# Reading a nanobody interface with malonate decarboxylase acyl carrier protein

The starting design is a 118-residue nanobody that lays its CDR3 loop along a strand of its target, malonate decarboxylase acyl carrier protein, while CDR1 and CDR2 face a target helix. All structures and binding outcomes here are computed predictions, and none comes from an assay.

Target sequence: MESFLFTHPATKSIDRPAHVGVVGSGDLEIILEPNDQATVEVSIRTHVTGHKATWEAVIKRFFEQHDIAANVKINDFGATPGMVAMRLAQAVEVSSYD

Starting nanobody: EVQLVESGGGLVQAGGSLRLSCAASGFTVSDSDVGWYRQAPGKQRVVVASISSSGTIRYPDSVKGRFTISRDNAKNTVYLQMNSLKPEDTAVYYCAKFGTDEKGEQHWGQGTQVTVSS

Residues are numbered sequentially along each chain, without an antibody numbering scheme. The binder's Gly99 and Asp101 form backbone hydrogen bonds with target Thr7 and Leu5, and its Glu102 makes a salt bridge with target Lys52. From the binder's framework, Tyr37, Gln44 and Val47 rest against target Ala38, Asp36 and Thr11, respectively. Each design below is made from the best one so far, called the parent, and compared with it.

## CDR1 and the start of CDR2

The first design combines D33K and S50V. In the parent, Asp33 forms a salt bridge with target Lys60 and lies near the like-charged Glu64, while Ser50 rests on target Pro9. Is this design predicted to be the better binder?

Result: No, it is predicted to be far worse. It cannot be placed on the target with confidence, so its contacts are unknown. Lysine may repel target Lys60, but either substitution could be responsible.

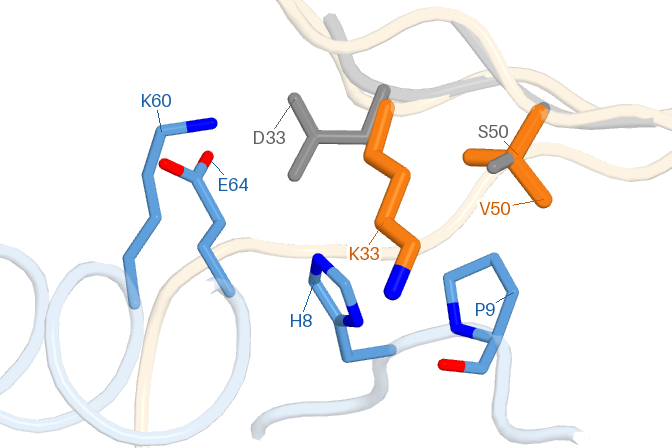
D33K and S50V laid onto the parent's pose near target Pro9, Lys60 and Glu64, with old side chains gray, new ones orange and target residues blue. Only one of the repeated predictions is pictured each time, with dashes for its possible hydrogen bonds; a bond that most other predictions lack is treated as absent in the text.

## CDR3 along the target strand

T100F replaces a threonine that touches target Phe4 on the strand and Glu56 on the helix. Where does this design stand relative to the parent?

Result: Far ahead in predicted binding, and it becomes the parent. Phe100 keeps both contacts and adds target Phe6, Ile44, Lys52 and Trp55. The ring probably fills a largely hydrophobic pocket between strand and helix that threonine cannot reach into. The gain comes even though binder Asp33 and Ser53 lose their polar contacts with target Lys60.

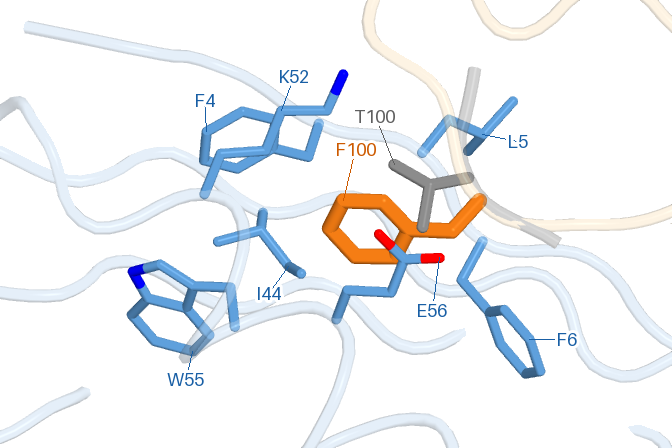
T100F among target Phe4, Phe6, Ile44, Lys52, Trp55 and Glu56.

Farther along CDR3, G104N adds a side chain where glycine only grazes target Leu5. Is that a gain or a loss for binding?

Result: A predicted gain, and it is carried forward. Asn104 lies against target Leu5, which suggests that covering more of the strand helps.

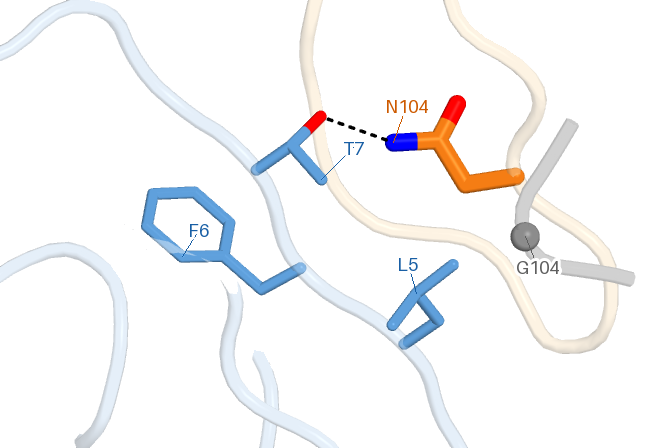
G104N beside target Leu5, Phe6 and Thr7.

## The loops around the target helix and Pro9

S54Y changes a CDR2 serine that hydrogen-bonds to target Glu64. Is the tyrosine design predicted to bind better?

Result: No, it is predicted to be comparable, and the parent stays. Tyr54 leans on target Lys60 and Glu64, apparently trading a hydrogen bond for packing of similar worth.

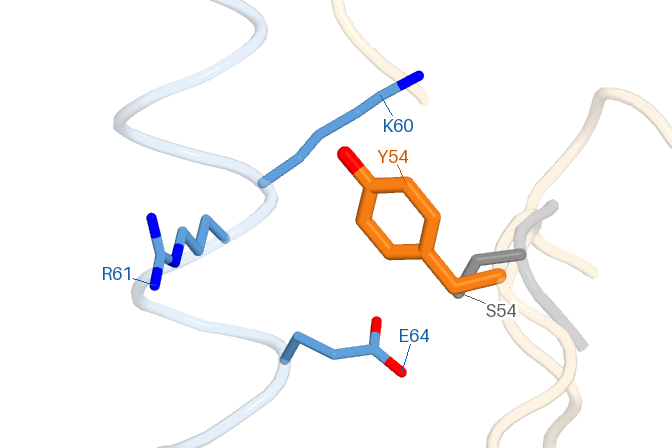
S54Y facing target Lys60, Arg61 and Glu64.

The next design pairs S54Y with D101S in CDR3. The parent's Ser54 bonds to target Glu64, and its Asp101 pairs with target Leu5 through the backbone. Where does the combination stand?

Result: Ahead in the prediction, and both substitutions join the parent. Tyr54 again meets target Lys60 and Glu64, and Ser101 keeps the backbone bond. Since S54Y alone makes little difference, the gain seems to come from D101S, alone or in concert with the tyrosine. The contacts do not show why.

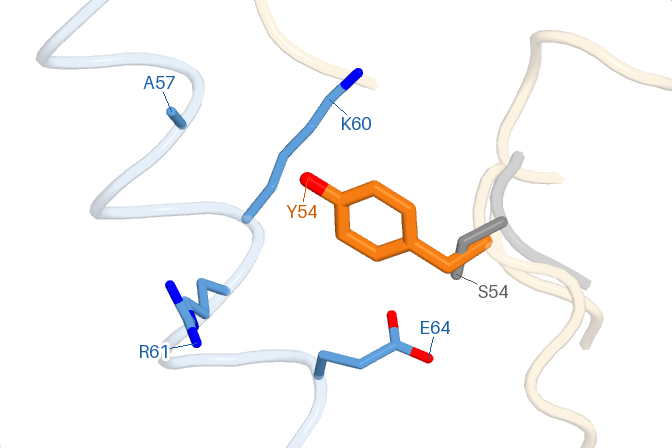
S54Y in the paired design, near target Ala57, Lys60, Arg61 and Glu64.

S52R puts a long, positive side chain in place of another CDR2 serine that hydrogen-bonds to target Glu64. Would you expect a gain or a loss?

Result: A large predicted loss. Arg52 touches target His8 and Glu64 and hydrogen-bonds to His8 and the Phe63 backbone. However, binder Arg58 loses its own bond to that backbone, and binder Asn104 leaves target Leu5. The new arginine may be competing with Arg58, so its contacts come at a neighbour's expense.

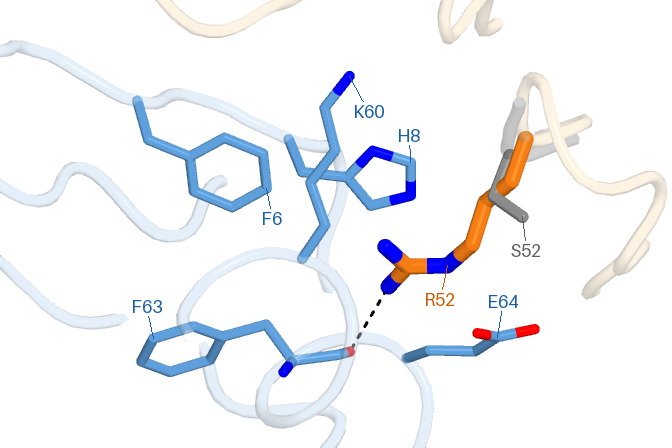
S52R with target Phe6, His8, Lys60, Phe63 and Glu64.

I51V trims one carbon from a CDR2 isoleucine that has only marginal contact with target His8. Is this predicted to improve binding?

Result: No, the two designs come out about equal, and Ile51 stays. Valine hardly reaches target His8 either, so this side chain probably contributes little to the interface directly.

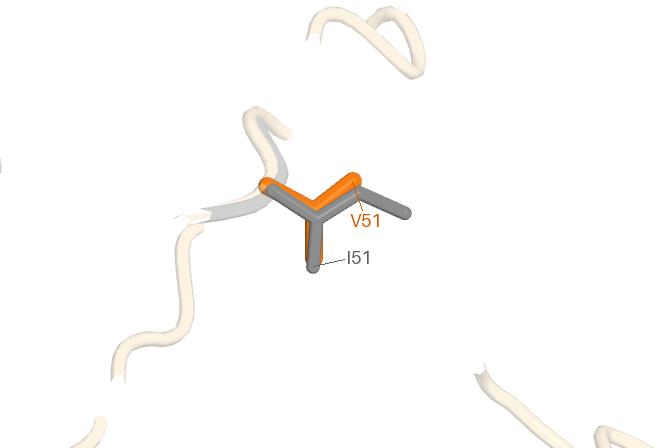
I51V, with no target residue close enough to be drawn.

S50Y places a large aromatic ring where a small CDR2 serine sits against target Pro9. Where does it stand against the parent?

Result: Behind in predicted binding. Tyr50 spreads across target His8, Pro9 and Thr11, but binder Tyr37 comes off Pro9, and binder Arg58 loses its links to target Phe63 and Asp67. The ring seems to crowd its neighbours.

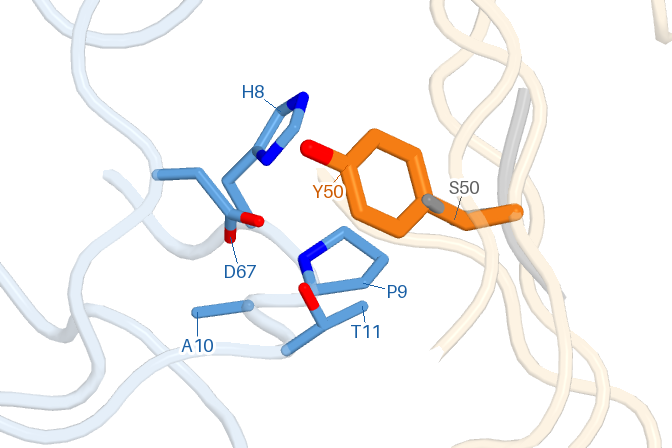
S50Y beside target His8, Pro9, Thr11 and Asp67.

Y54H puts a smaller ring in place of the tyrosine lying on target Lys60 and Glu64. Is this a gain or a loss?

Result: Seemingly neither; the prediction is a wash, and Tyr54 stays. His54 retains only the contact with target Lys60. Serine, tyrosine and histidine fare similarly in direct comparisons, suggesting a tolerant position.

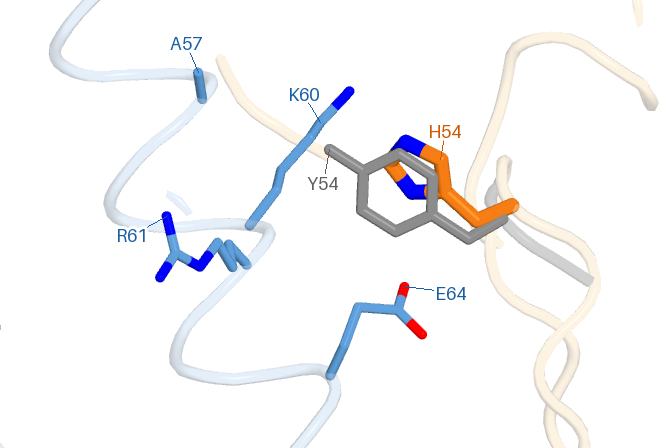
Y54H near target Ala57, Lys60, Arg61 and Glu64.

D33R in CDR1 comes together with Y59F in CDR2. In this parent, Asp33 touches and hydrogen-bonds to target His8, while Tyr59 just brushes target Thr11. Is the pair predicted to bind better?

Result: No, it is predicted to be worse. Arg33 reaches target Phe6, His8 and Lys60 and forms a salt bridge with Glu64, and Phe59 remains peripheral. The hydrogen bond to His8 is gone, as is the salt bridge from binder Arg58 to target Asp67. Those losses may explain the decline, though neither substitution is tested alone.

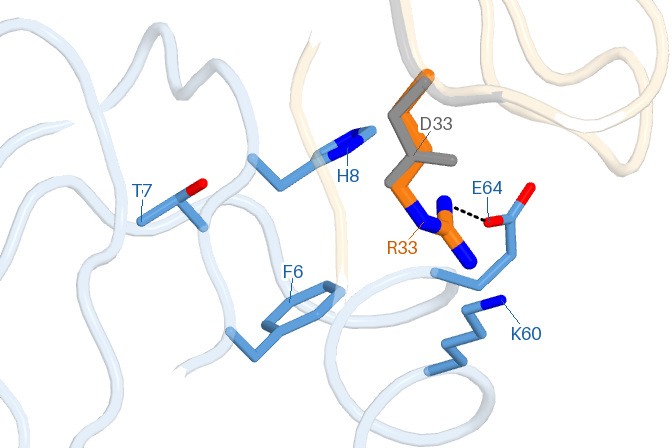
D33R among target Phe6, His8, Lys60 and Glu64.

S50D brings a negative charge to the CDR2 position where serine rests on target Pro9. Where does this design fall relative to the parent?

Result: It is predicted to fall behind. Asp50 still touches Pro9, but binder Arg58 exchanges its bond to the backbone of target Glu64 for one to that of Pro9. A carboxylate is costly to shield from water and may also draw Arg58 aside. As with tyrosine here, disturbing that arginine is a plausible cause.

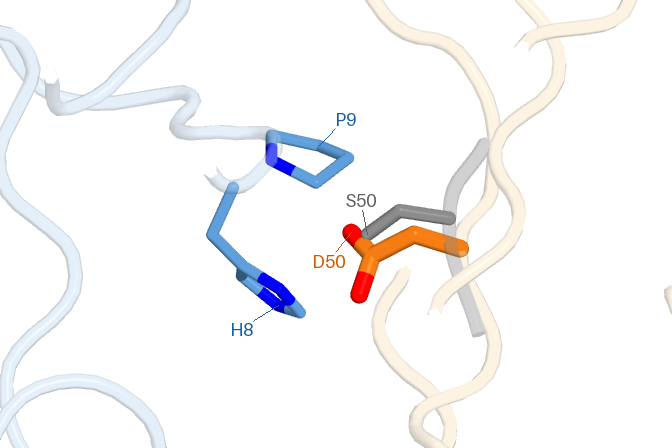
S50D next to target His8 and Pro9.

## The long and aromatic side chains of CDR2 and CDR3

R58Y replaces the CDR2 arginine that hydrogen-bonds to the backbone of target Phe63 and Glu64 and forms a salt bridge with Asp67. Is tyrosine a gain or a loss here?

Result: A heavy predicted loss. Tyr58 settles on target Thr11 and the whole binder shifts. Its Lys103 gains contacts with target Ser3 and Phe4, but its Tyr37 loses target Pro9 and the hydrogen bond to Ala38. Arginine probably anchors the pose at the end of the helix, where exposed carbonyls and an acidic side chain suit a positive hydrogen-bond donor.

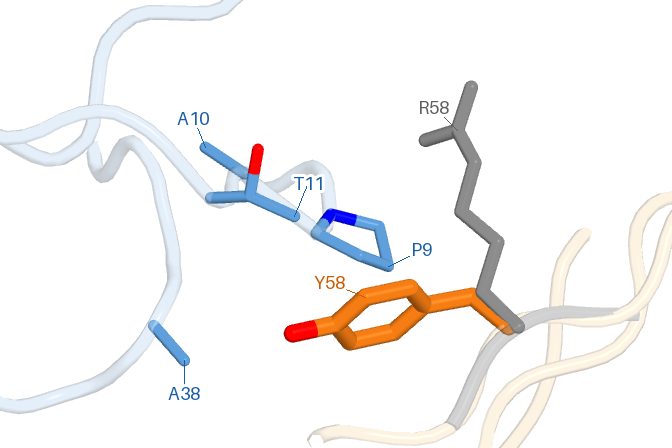
R58Y near target Pro9, Thr11 and Ala38, with the parent laid onto the new pose.

Y59Q and F100K are made together. The parent's Tyr59 scarcely meets target Thr11, and its Phe100 sits among target Phe4, Phe6, Lys52, Trp55 and Glu56. Is this design predicted to be the better binder?

Result: No, it is predicted to be far worse. Gln59 remains marginal, Lys100 only skims target Glu56, and binder Ser101 loses its backbone bond to target Leu5. Emptying the hydrophobic pocket is the likeliest explanation, although the two substitutions cannot be separated.

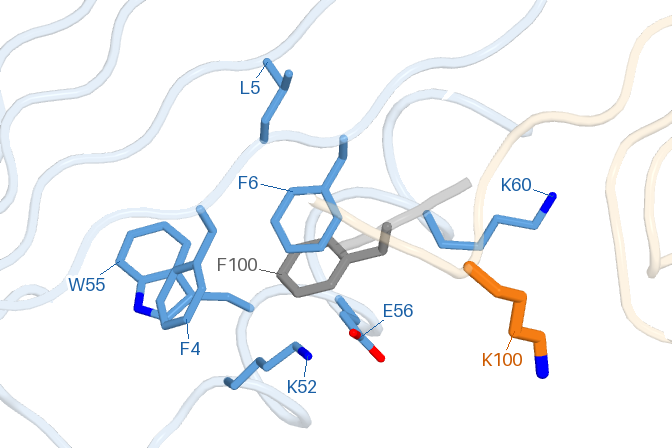
F100K with target Phe4, Phe6, Lys52, Trp55 and Glu56.

F98Y adds a hydroxyl to the CDR3 ring that covers target Thr7, His8 and Pro9. Where does it stand relative to the parent?

Result: Far behind in predicted binding. Tyr98 touches the same residues, so the contacts do not explain the drop. One possibility is that the hydroxyl is buried without room or a hydrogen-bond partner.

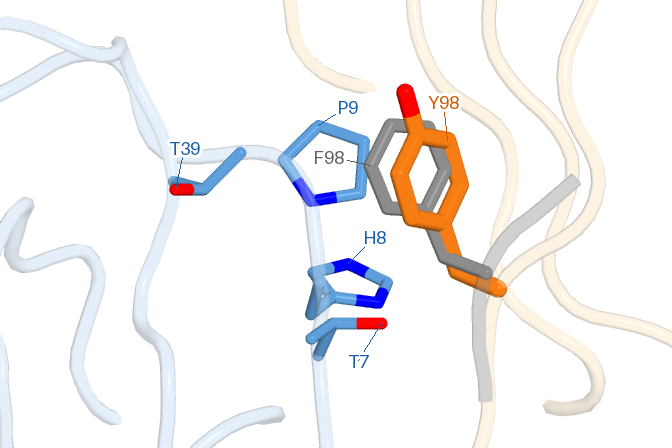
F98Y against target Thr7, His8, Pro9 and Thr39.

R58F puts a nonpolar ring in place of the arginine linked to target Phe63, Glu64 and Asp67. Would you call it a gain or a loss?

Result: A large loss in the prediction. Phe58 lies on target Pro9 and Thr11, the arginine's polar links vanish, and the binder shifts. Both aromatic replacements behave alike, supporting the idea that this position needs arginine's reach and charge.

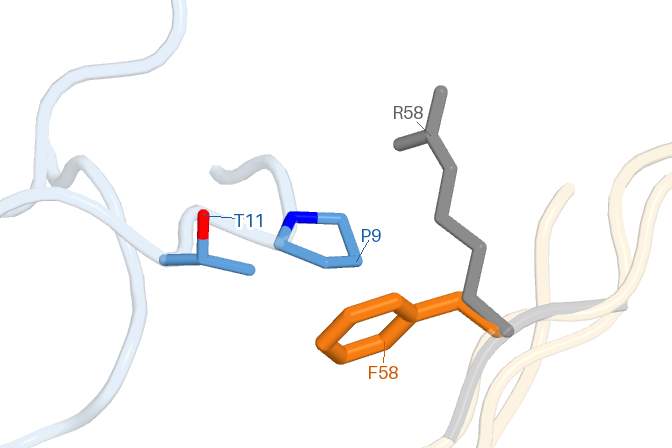
R58F beside target Pro9 and Thr11, with the parent laid onto the new pose.

F98V exchanges the ring over target Thr7, His8 and Pro9 for a compact, branched hydrophobic side chain. Is it predicted to bind better?

Result: No, it is predicted to be much worse. Val98 reaches only Thr7. Binder Asp33 and Tyr37 also lose their hydrogen bonds to target His8 and Ala38, respectively. Taken with F98Y, this suggests a site closely matched to phenylalanine in both size and polarity.

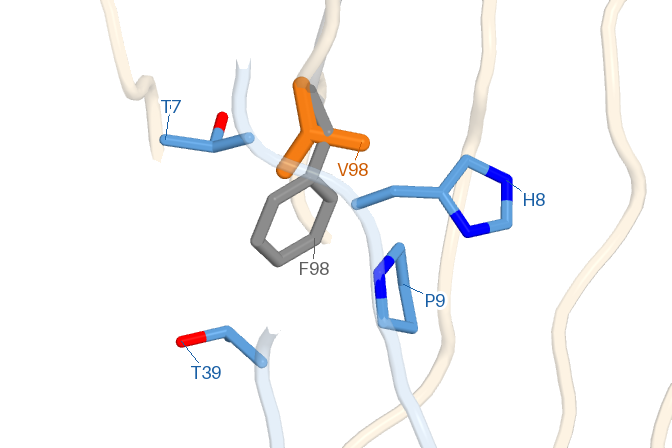
F98V with target Thr7, His8, Pro9 and Thr39.

## The interface as a whole

The best design of the series carries S54Y, T100F, D101S and G104N. It is predicted to bind far better than the start, and its interface is modelled with confidence.

Final nanobody: EVQLVESGGGLVQAGGSLRLSCAASGFTVSDSDVGWYRQAPGKQRVVVASISSYGTIRYPDSVKGRFTISRDNAKNTVYLQMNSLKPEDTAVYYCAKFGFSEKNEQHWGQGTQVTVSS

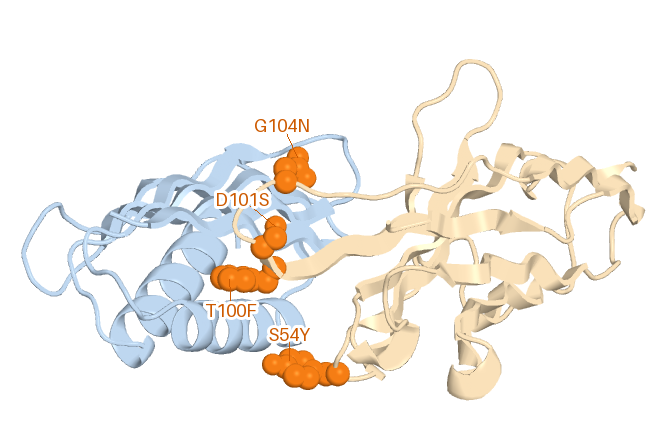
The final complex, with the target pale blue, the binder pale orange and the side chains changed by S54Y, T100F, D101S and G104N as orange spheres.

The predictions favor a binder whose CDR3 backbone pairs with the target strand at Leu5 and Thr7, supported by three main side chains. Phe100 supplies a large hydrophobic ring for the pocket lined by target Phe4, Phe6 and Trp55. Phe98 lays an unsubstituted ring over target Thr7, His8 and Pro9. Arg58 brings positive charge and hydrogen-bond donors to the end of the target helix and Asp67.

Around these, the predictions favor binder Asn104 against target Leu5, serine over aspartate at 101 (tested alongside Tyr54), and small, neutral serines at 50 and 52. Binder positions 51 and 54 tolerate the alternatives tried. Predicted binding suffers with bulk or negative charge at 50, arginine at 52, an aromatic ring at 58, and tyrosine or valine at 98. Positive charge at 33 or 100 also looks best avoided, though that evidence comes only from paired substitutions.